Side-chain replacements in a minibinder against an acyltransferase

Our target is an acyltransferase from the Terrabacteria group, or possibly one domain of it. Here is its sequence: MLIGNRVRLVSTIATLELVAGSNGILEIGEGTFINYGCSIAADRLIRIGPNCNIGTHVIMMDNDFHRLEPERRQEKPNSAPIILEENVWLGARVIVLNGVTIGAGSVIGAGSVVTRDIPPRSVAVGMPAKVIKQL

The site is the target's N-terminal stretch of strands and loops. We begin with this 87-residue minibinder: GPINRVRFPPGNPILIDADAKTIEITQVDKPPVAVALEVDKEYAVLVRDLDDPDDPDARVPFVVVIEPDGTAILRLRDDPNVEDVDV

Predicted complex (target, then binder):
């Protein structure tokens, strides 16, 4: 996994776990801060851009674990890249699903589940996360 | 390639400063330690595992390499001959 200059990996009161699967790539851009309790696991690609702030207990996994159809559950899961552009702020306990791009300067409210792309300079909240403000 | 899992137990905040060629580690109840690293050299950094209640001397290793371009590679330790850095 590739780490930019002045990245802070924080585990003050809980484990921080970073995983790159056998074909997975994990990249963390310069100046990014990752708080405690996060689990970030790339089966394909997770790219966190420069100067991001990742809150406590954030989950980023670029696969969907199982197929939806019961008869297909033993098949390999789908995977699609997760991309955070520069200066993204993820609140505590945010979950980012596979295939999501979060645009530069955007903020995701604590406890949100991001299921679709978020445009730049946007505030999104909820489960699923919806844009509530343009910055 | 193999699965690369890097785990940071509680109490081990890390700052990677590629310009200074250092890794700074802050452990619970200890002052921060900055370790000087050579470019393109592998180091096994040993941090306290506070998640192991049965062994106060437990350590979790991870390998760091400072790259010439100001980035770092982090990986699981898979070579016992990599130089240890115990903090």
């Amino acid at each position: 996994m590739l780490i930019g200059n002045r990245v802070r990996l924080v585990s003050t009161i809980a484990t921080l776990e970073l995983v790159a699967g056998s074909n997975g790539i994990l990249e963390i851009g310069e100046g990014t801060f990752i708080n405690y309790g996060c689990s970030i696991a790339a089966d394909r690609l997770i790219r966190i851009g420069p100067n991001c702030n990742i809150g406590t207990h954030v989950i980023m996994m670029d696969n969907d674990f199982h197929r939806l159809e019961p008869e297909r559950r033993q098949e390999k899961p789908n995977s699609a890249p997760i991309i955070l552009e520069e200066n993204v702020w993820l609140g505590a306990r945010v979950i980012v699903l596979n295939g999501v791009t979060i645009g530069a300067g955007s903020v995701i409210g604590a406890g949100s589940v991001v299921t679709r792309d978020i445009p730049p300079r946007s505030v999104a909240v909820g489960m699923p996360a919806k844009v509530i403000k343009q910055l | 390639g193999p699965i690369n899992r890097v785990r940071f137990p509680p109490g081990n905040p890390i700052l990677i400063d590629a310009d200074a060629k250092t890794i700074e580690i802050t452990q619970v109840d200890k002052p921060p330690v900055a370790v000087a690293l050579e470019v393109d050299k592998e180091y096994a950094v040993l941090v306290r595992d506070l998640d192991d209640p049965d062994d106060p001397d437990a350590r979790v290793p991870f390998v760091v390499v400072i790259e010439p371009d100001g980035t770092a590679i982090l990986r699981l330790r898979d070579d016992p001959n990599v130089e240890d850095v115990d903090v």

The structures and binding changes we discuss are a computational model's predictions, not experimental observations. The binder's first strand pairs with target L16 to A20, its second with target R6 to T12, and its seventh with target M1 to N5. Each replacement is made in the binder, on the best design so far.

We start with N4Q, in the first strand, where the asparagine shares a backbone hydrogen bond with target A20. The predicted consequence is weakened binding, so N4 stays. The complex cannot be modelled reliably with the longer amide, which leaves the cause open.

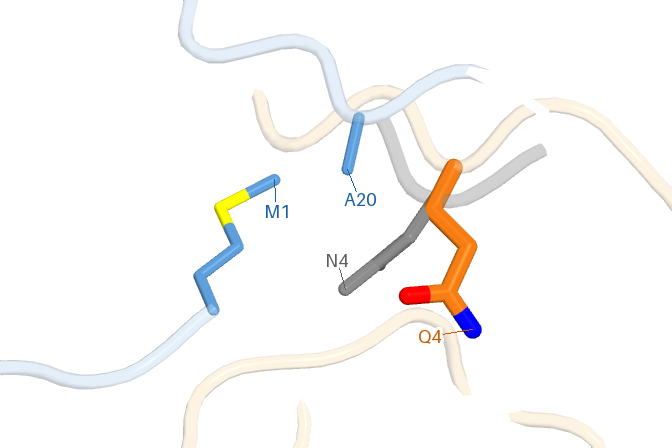
N4Q beside target M1 and A20, with the old side chain gray, the new one orange and target residues blue. The close-ups each come from a single predicted structure, whose polar contacts are dashed; the text goes by what most predictions agree on, which may be fewer bonds.

P10Q replaces a loop proline that rests against target I13 and A14. The computed verdict is an impaired binder, and we keep P10. No dependable arrangement emerges, but glutamine may sacrifice both the ring's nonpolar contact and its restraint on the loop.

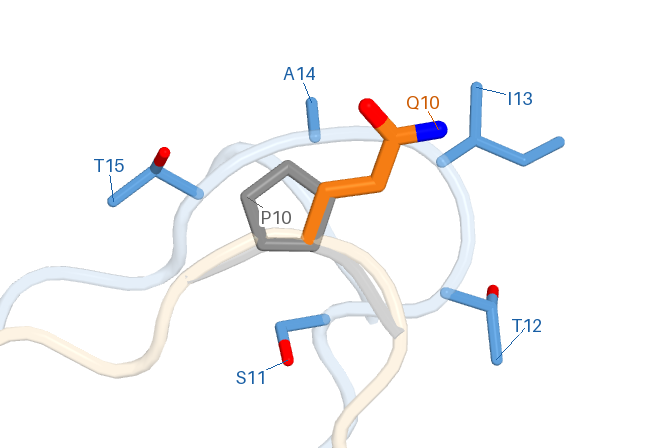
P10Q with target residues S11 through T15.

A18L changes a loop alanine that lies against target N5 and hydrogen-bonds to it through the backbone. In this binder, A18L is predicted to reduce binding sharply, and it is dropped. The binder's placement becomes uncertain; perhaps there is too little room for leucine.

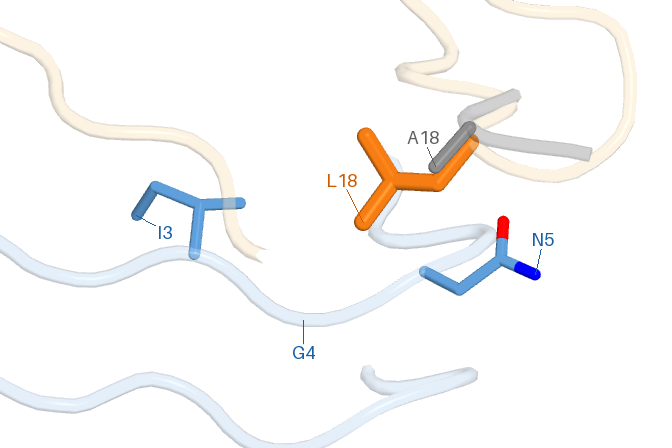
A18L near target I3, G4 and N5.

L74V is in the seventh strand, where leucine touches target M1 and I3 and pairs with the M1 backbone. Binding-wise, the variant is predicted to be essentially unchanged, so L74 remains. Valine keeps these contacts, suggesting that a smaller hydrophobic group suffices.

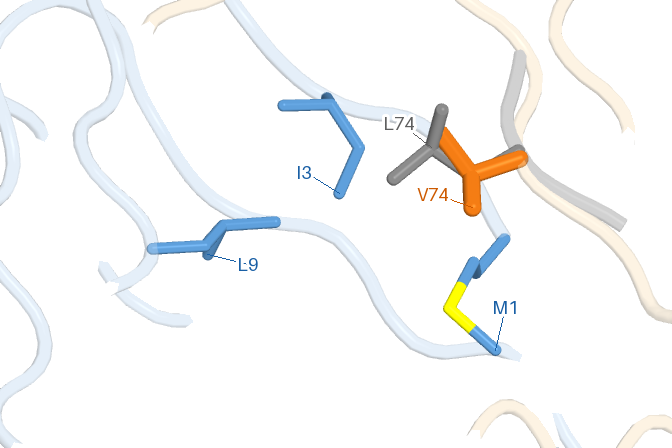
L74V with target M1, I3 and L9.

N12L takes us to the second strand, where the asparagine's backbone hydrogen-bonds to target S11. The modelled consequence is greatly strengthened binding, and this becomes the best design so far. L12 adds backbone pairing with target S11 and T12, although binder P10 loses its contact with target I13. Since the new bonds involve the main chain, leucine may help by favoring an extended strand, which asparagine does less readily.

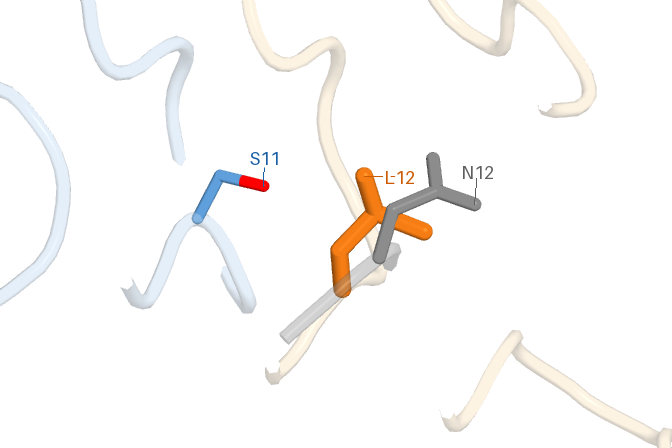
N12L next to target S11.

With L12 in place, we come to V6L. This first-strand valine touches target M1 and pairs with the backbone of target L18. The verdict is weaker predicted binding, so V6 stays. Leucine makes the same contacts, so they do not explain the loss; valine's greater preference for strands might.

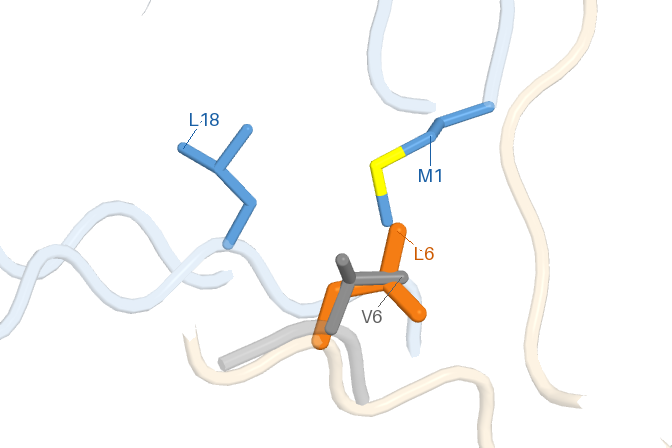
V6L with target M1 and L18.

Further along that strand, F8L replaces a ring that sits against target L9, L16 and L18, at a position whose backbone pairs with L16. The replacement hardly alters predicted binding, and we retain F8. Leucine loses target L18 but keeps the rest, while binder I14 gains contact with target L9, possibly compensating.

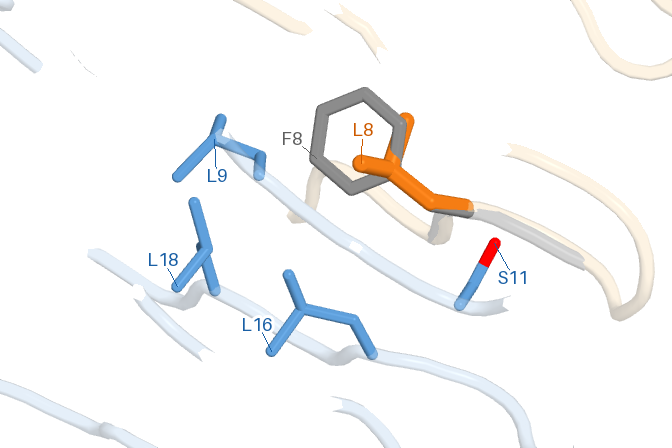
F8L among target L9, S11, L16 and L18.

G1A adds a methyl group at the binder's N-terminus, which only grazes target S22. Predicted binding is about the same, and G1 stays. Alanine's contact is just as faint, so the methyl probably has little to engage.

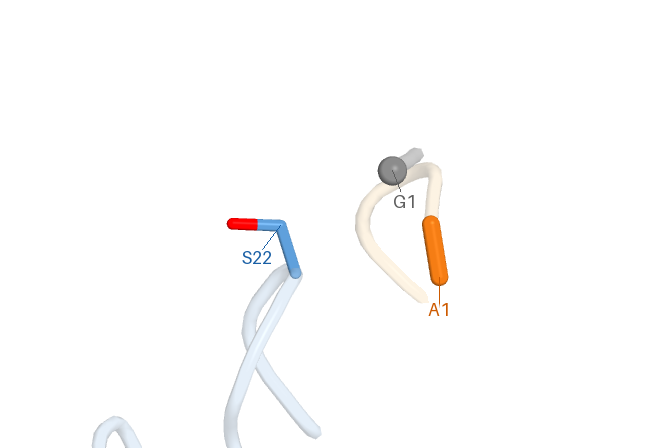
G1A near target S22.

L15I changes a second-strand leucine lying against target R6 and R8. The computed consequence is greatly weakened binding, so we keep leucine. Isoleucine contacts R8 but loses R6, and binder L12 loses a backbone hydrogen bond to target S11. Branching closer to the backbone may disturb the strand's fit in this particular design.

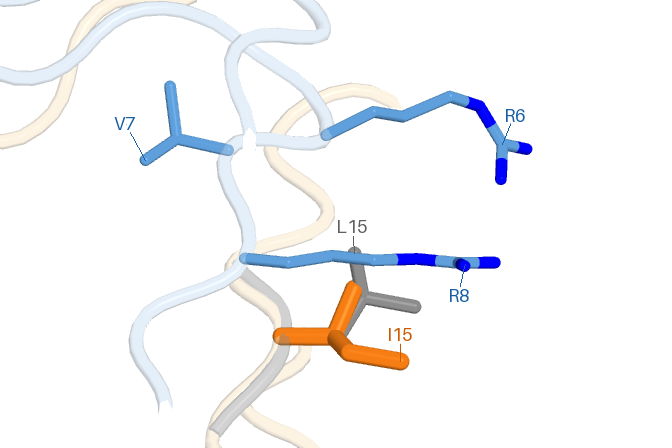
L15I with target R6, V7 and R8.

A72R is in the seventh strand, where alanine pairs with the backbone of target I3. The predicted verdict is a severely impaired binder, and A72 remains. There is no trustworthy bound structure to inspect, but a long, charged side chain may not fit where the backbones meet.

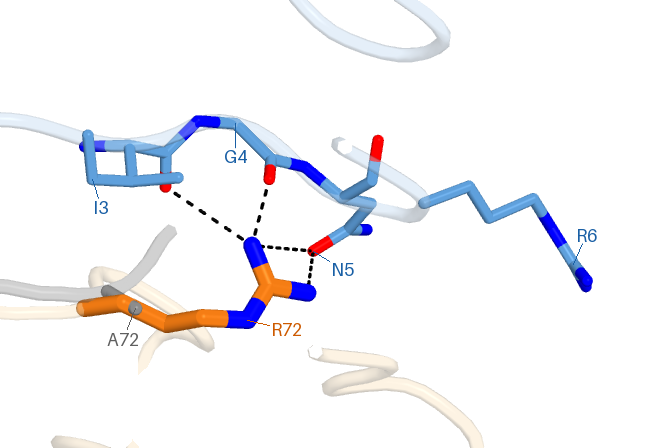
A72R beside target residues I3 through R6.

L46P sits in the fifth strand, where leucine has no consistent contact with the target. In this binder, it greatly reduces expected binding and is discarded. The model cannot place this design with confidence. Proline lacks the amide hydrogen used in strand pairing, so it plausibly damages the binder's own fold.

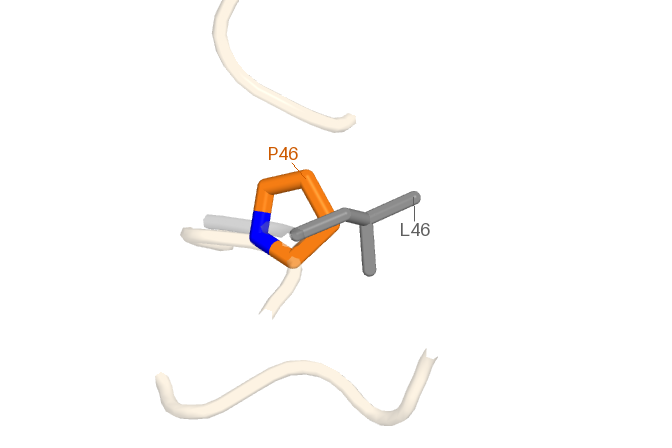
L46P, with no target residue close enough to be drawn.

E67Q removes a negative charge from the sixth strand, also at a position without a lasting target contact. Binding-wise, the variant is predicted to be improved, and Q67 joins L12 in the best design so far. Glutamine just brushes target L2, and binder T71 now settles against that leucine. A neutral amide may be easier to accommodate beside this hydrophobic residue.

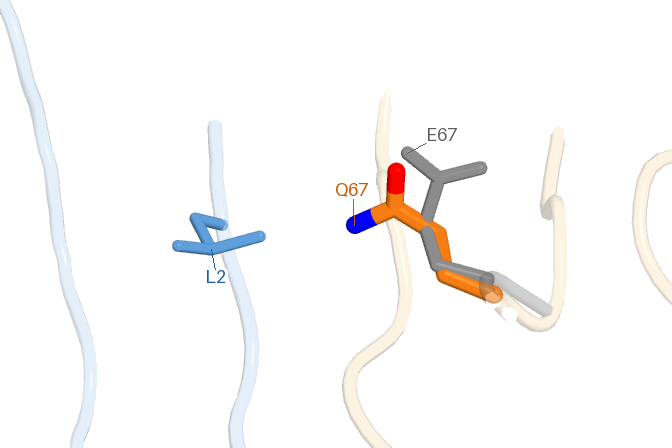
E67Q near target L2.

N4F puts an aromatic ring in place of the asparagine that pairs with target A20. The consequence is a large predicted loss of binding, so N4 stays again. We get no reliable view of the contacts. Both glutamine and phenylalanine are larger than asparagine, which hints at limited space.

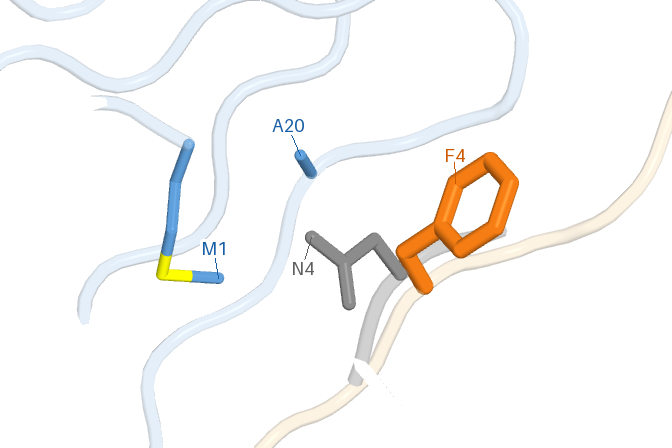
N4F with target M1 and A20.

P13E replaces a second-strand proline that only skims target L9, V10 and T12. The computed verdict is an improved binder, and we carry E13 forward with L12 and Q67. Glutamate lies against target R8 and V10 and forms a salt bridge with R8. That charge pairing probably helps, and removing proline from a strand may contribute too.

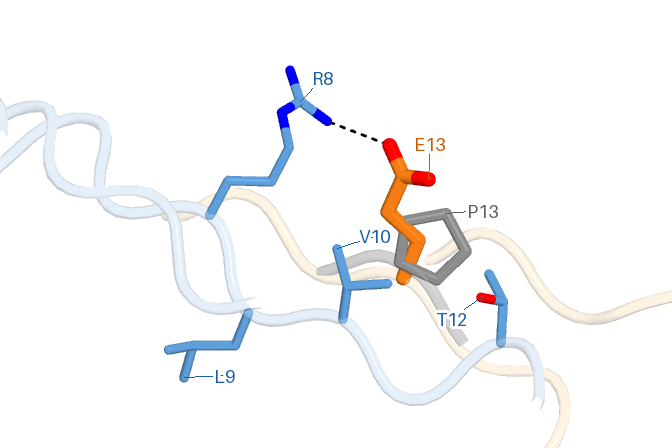
P13E with target R8, L9, V10 and T12.

Now L15I comes up on this updated background, where the leucine still touches target R6 and R8. Here it leaves predicted binding about the same, and L15 is retained. Isoleucine keeps both arginine contacts, although binder A18 no longer rests against target N5. Neighboring E13 may steady the strand, but Q67 has also arrived since the earlier test, so we cannot assign the tolerance to either.

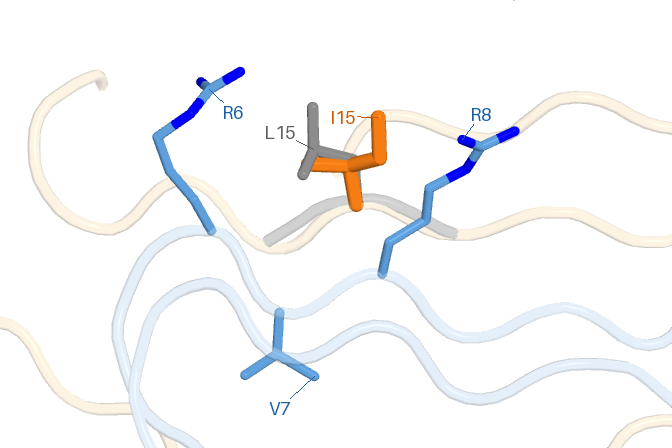
L15I beside target R6, V7 and R8.

I73K changes a seventh-strand isoleucine that began against target L2 but by now only grazes target M1. Binding-wise, the prediction is essentially unchanged, and I73 stays. Lysine makes glancing contact with M1 and L2, suggesting that this side chain contributes little here.

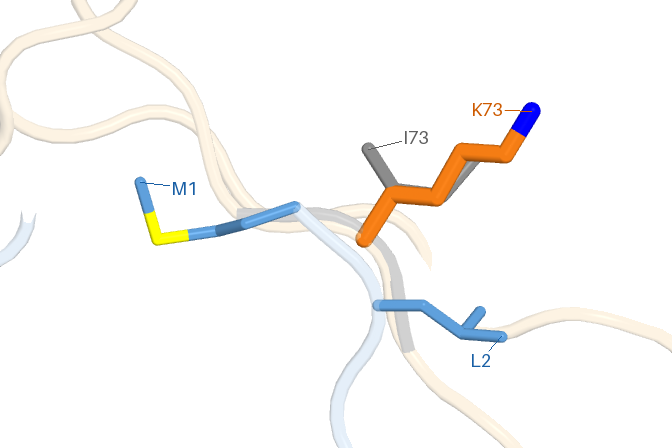
I73K near target M1 and L2.

L12R replaces the leucine whose backbone bonds to target S11 and T12. The modelled consequence is much weaker binding, so we keep L12. Arginine preserves those bonds, so the contacts alone do not explain the result. With leucine ahead of both asparagine and arginine, hydrophobic character may matter alongside strand geometry.

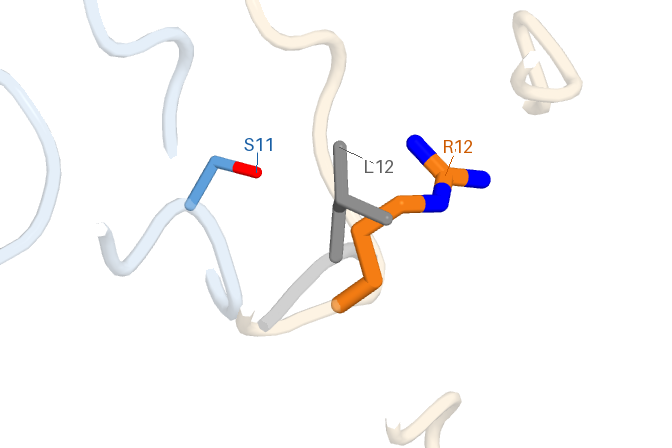
L12R next to target S11.

The best design overall carries N12L, P13E and E67Q. Its interface is confidently modelled, and its predicted binding is far better than that of the start. Here is its sequence: GPINRVRFPPGLEILIDADAKTIEITQVDKPPVAVALEVDKEYAVLVRDLDDPDDPDARVPFVVVIQPDGTAILRLRDDPNVEDVDV

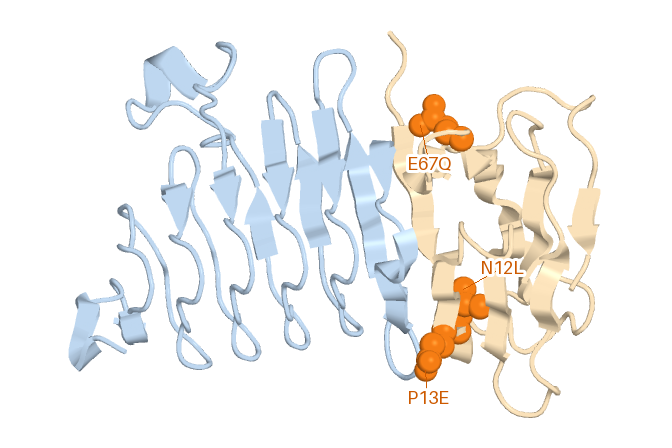
The whole final complex, with the target pale blue, the binder pale orange and the side chains changed by N12L, P13E and E67Q as orange spheres.

So what does this target want? The predictions favor backbone pairing through the binder's first, second and seventh strands, supported by hydrophobic side chains. On the binder, that means leucine at 12, valine at 6, phenylalanine or leucine at 8, and leucine or valine at 74. At 15, leucine is the safer choice, since isoleucine is tolerated in only one of the backgrounds tested. The predictions also favor glutamate at 13, opposite target R8, and neutral glutamine at 67, near target L2. Salt bridges from binder R5 to target E17 and from binder D17 to target R6 persist, though no replacement tests them. What the predictions disfavor in the binder is added bulk at 4, 6, 18 and 72, arginine at 12, glutamine in place of the loop proline at 10, and proline within the strand at 46.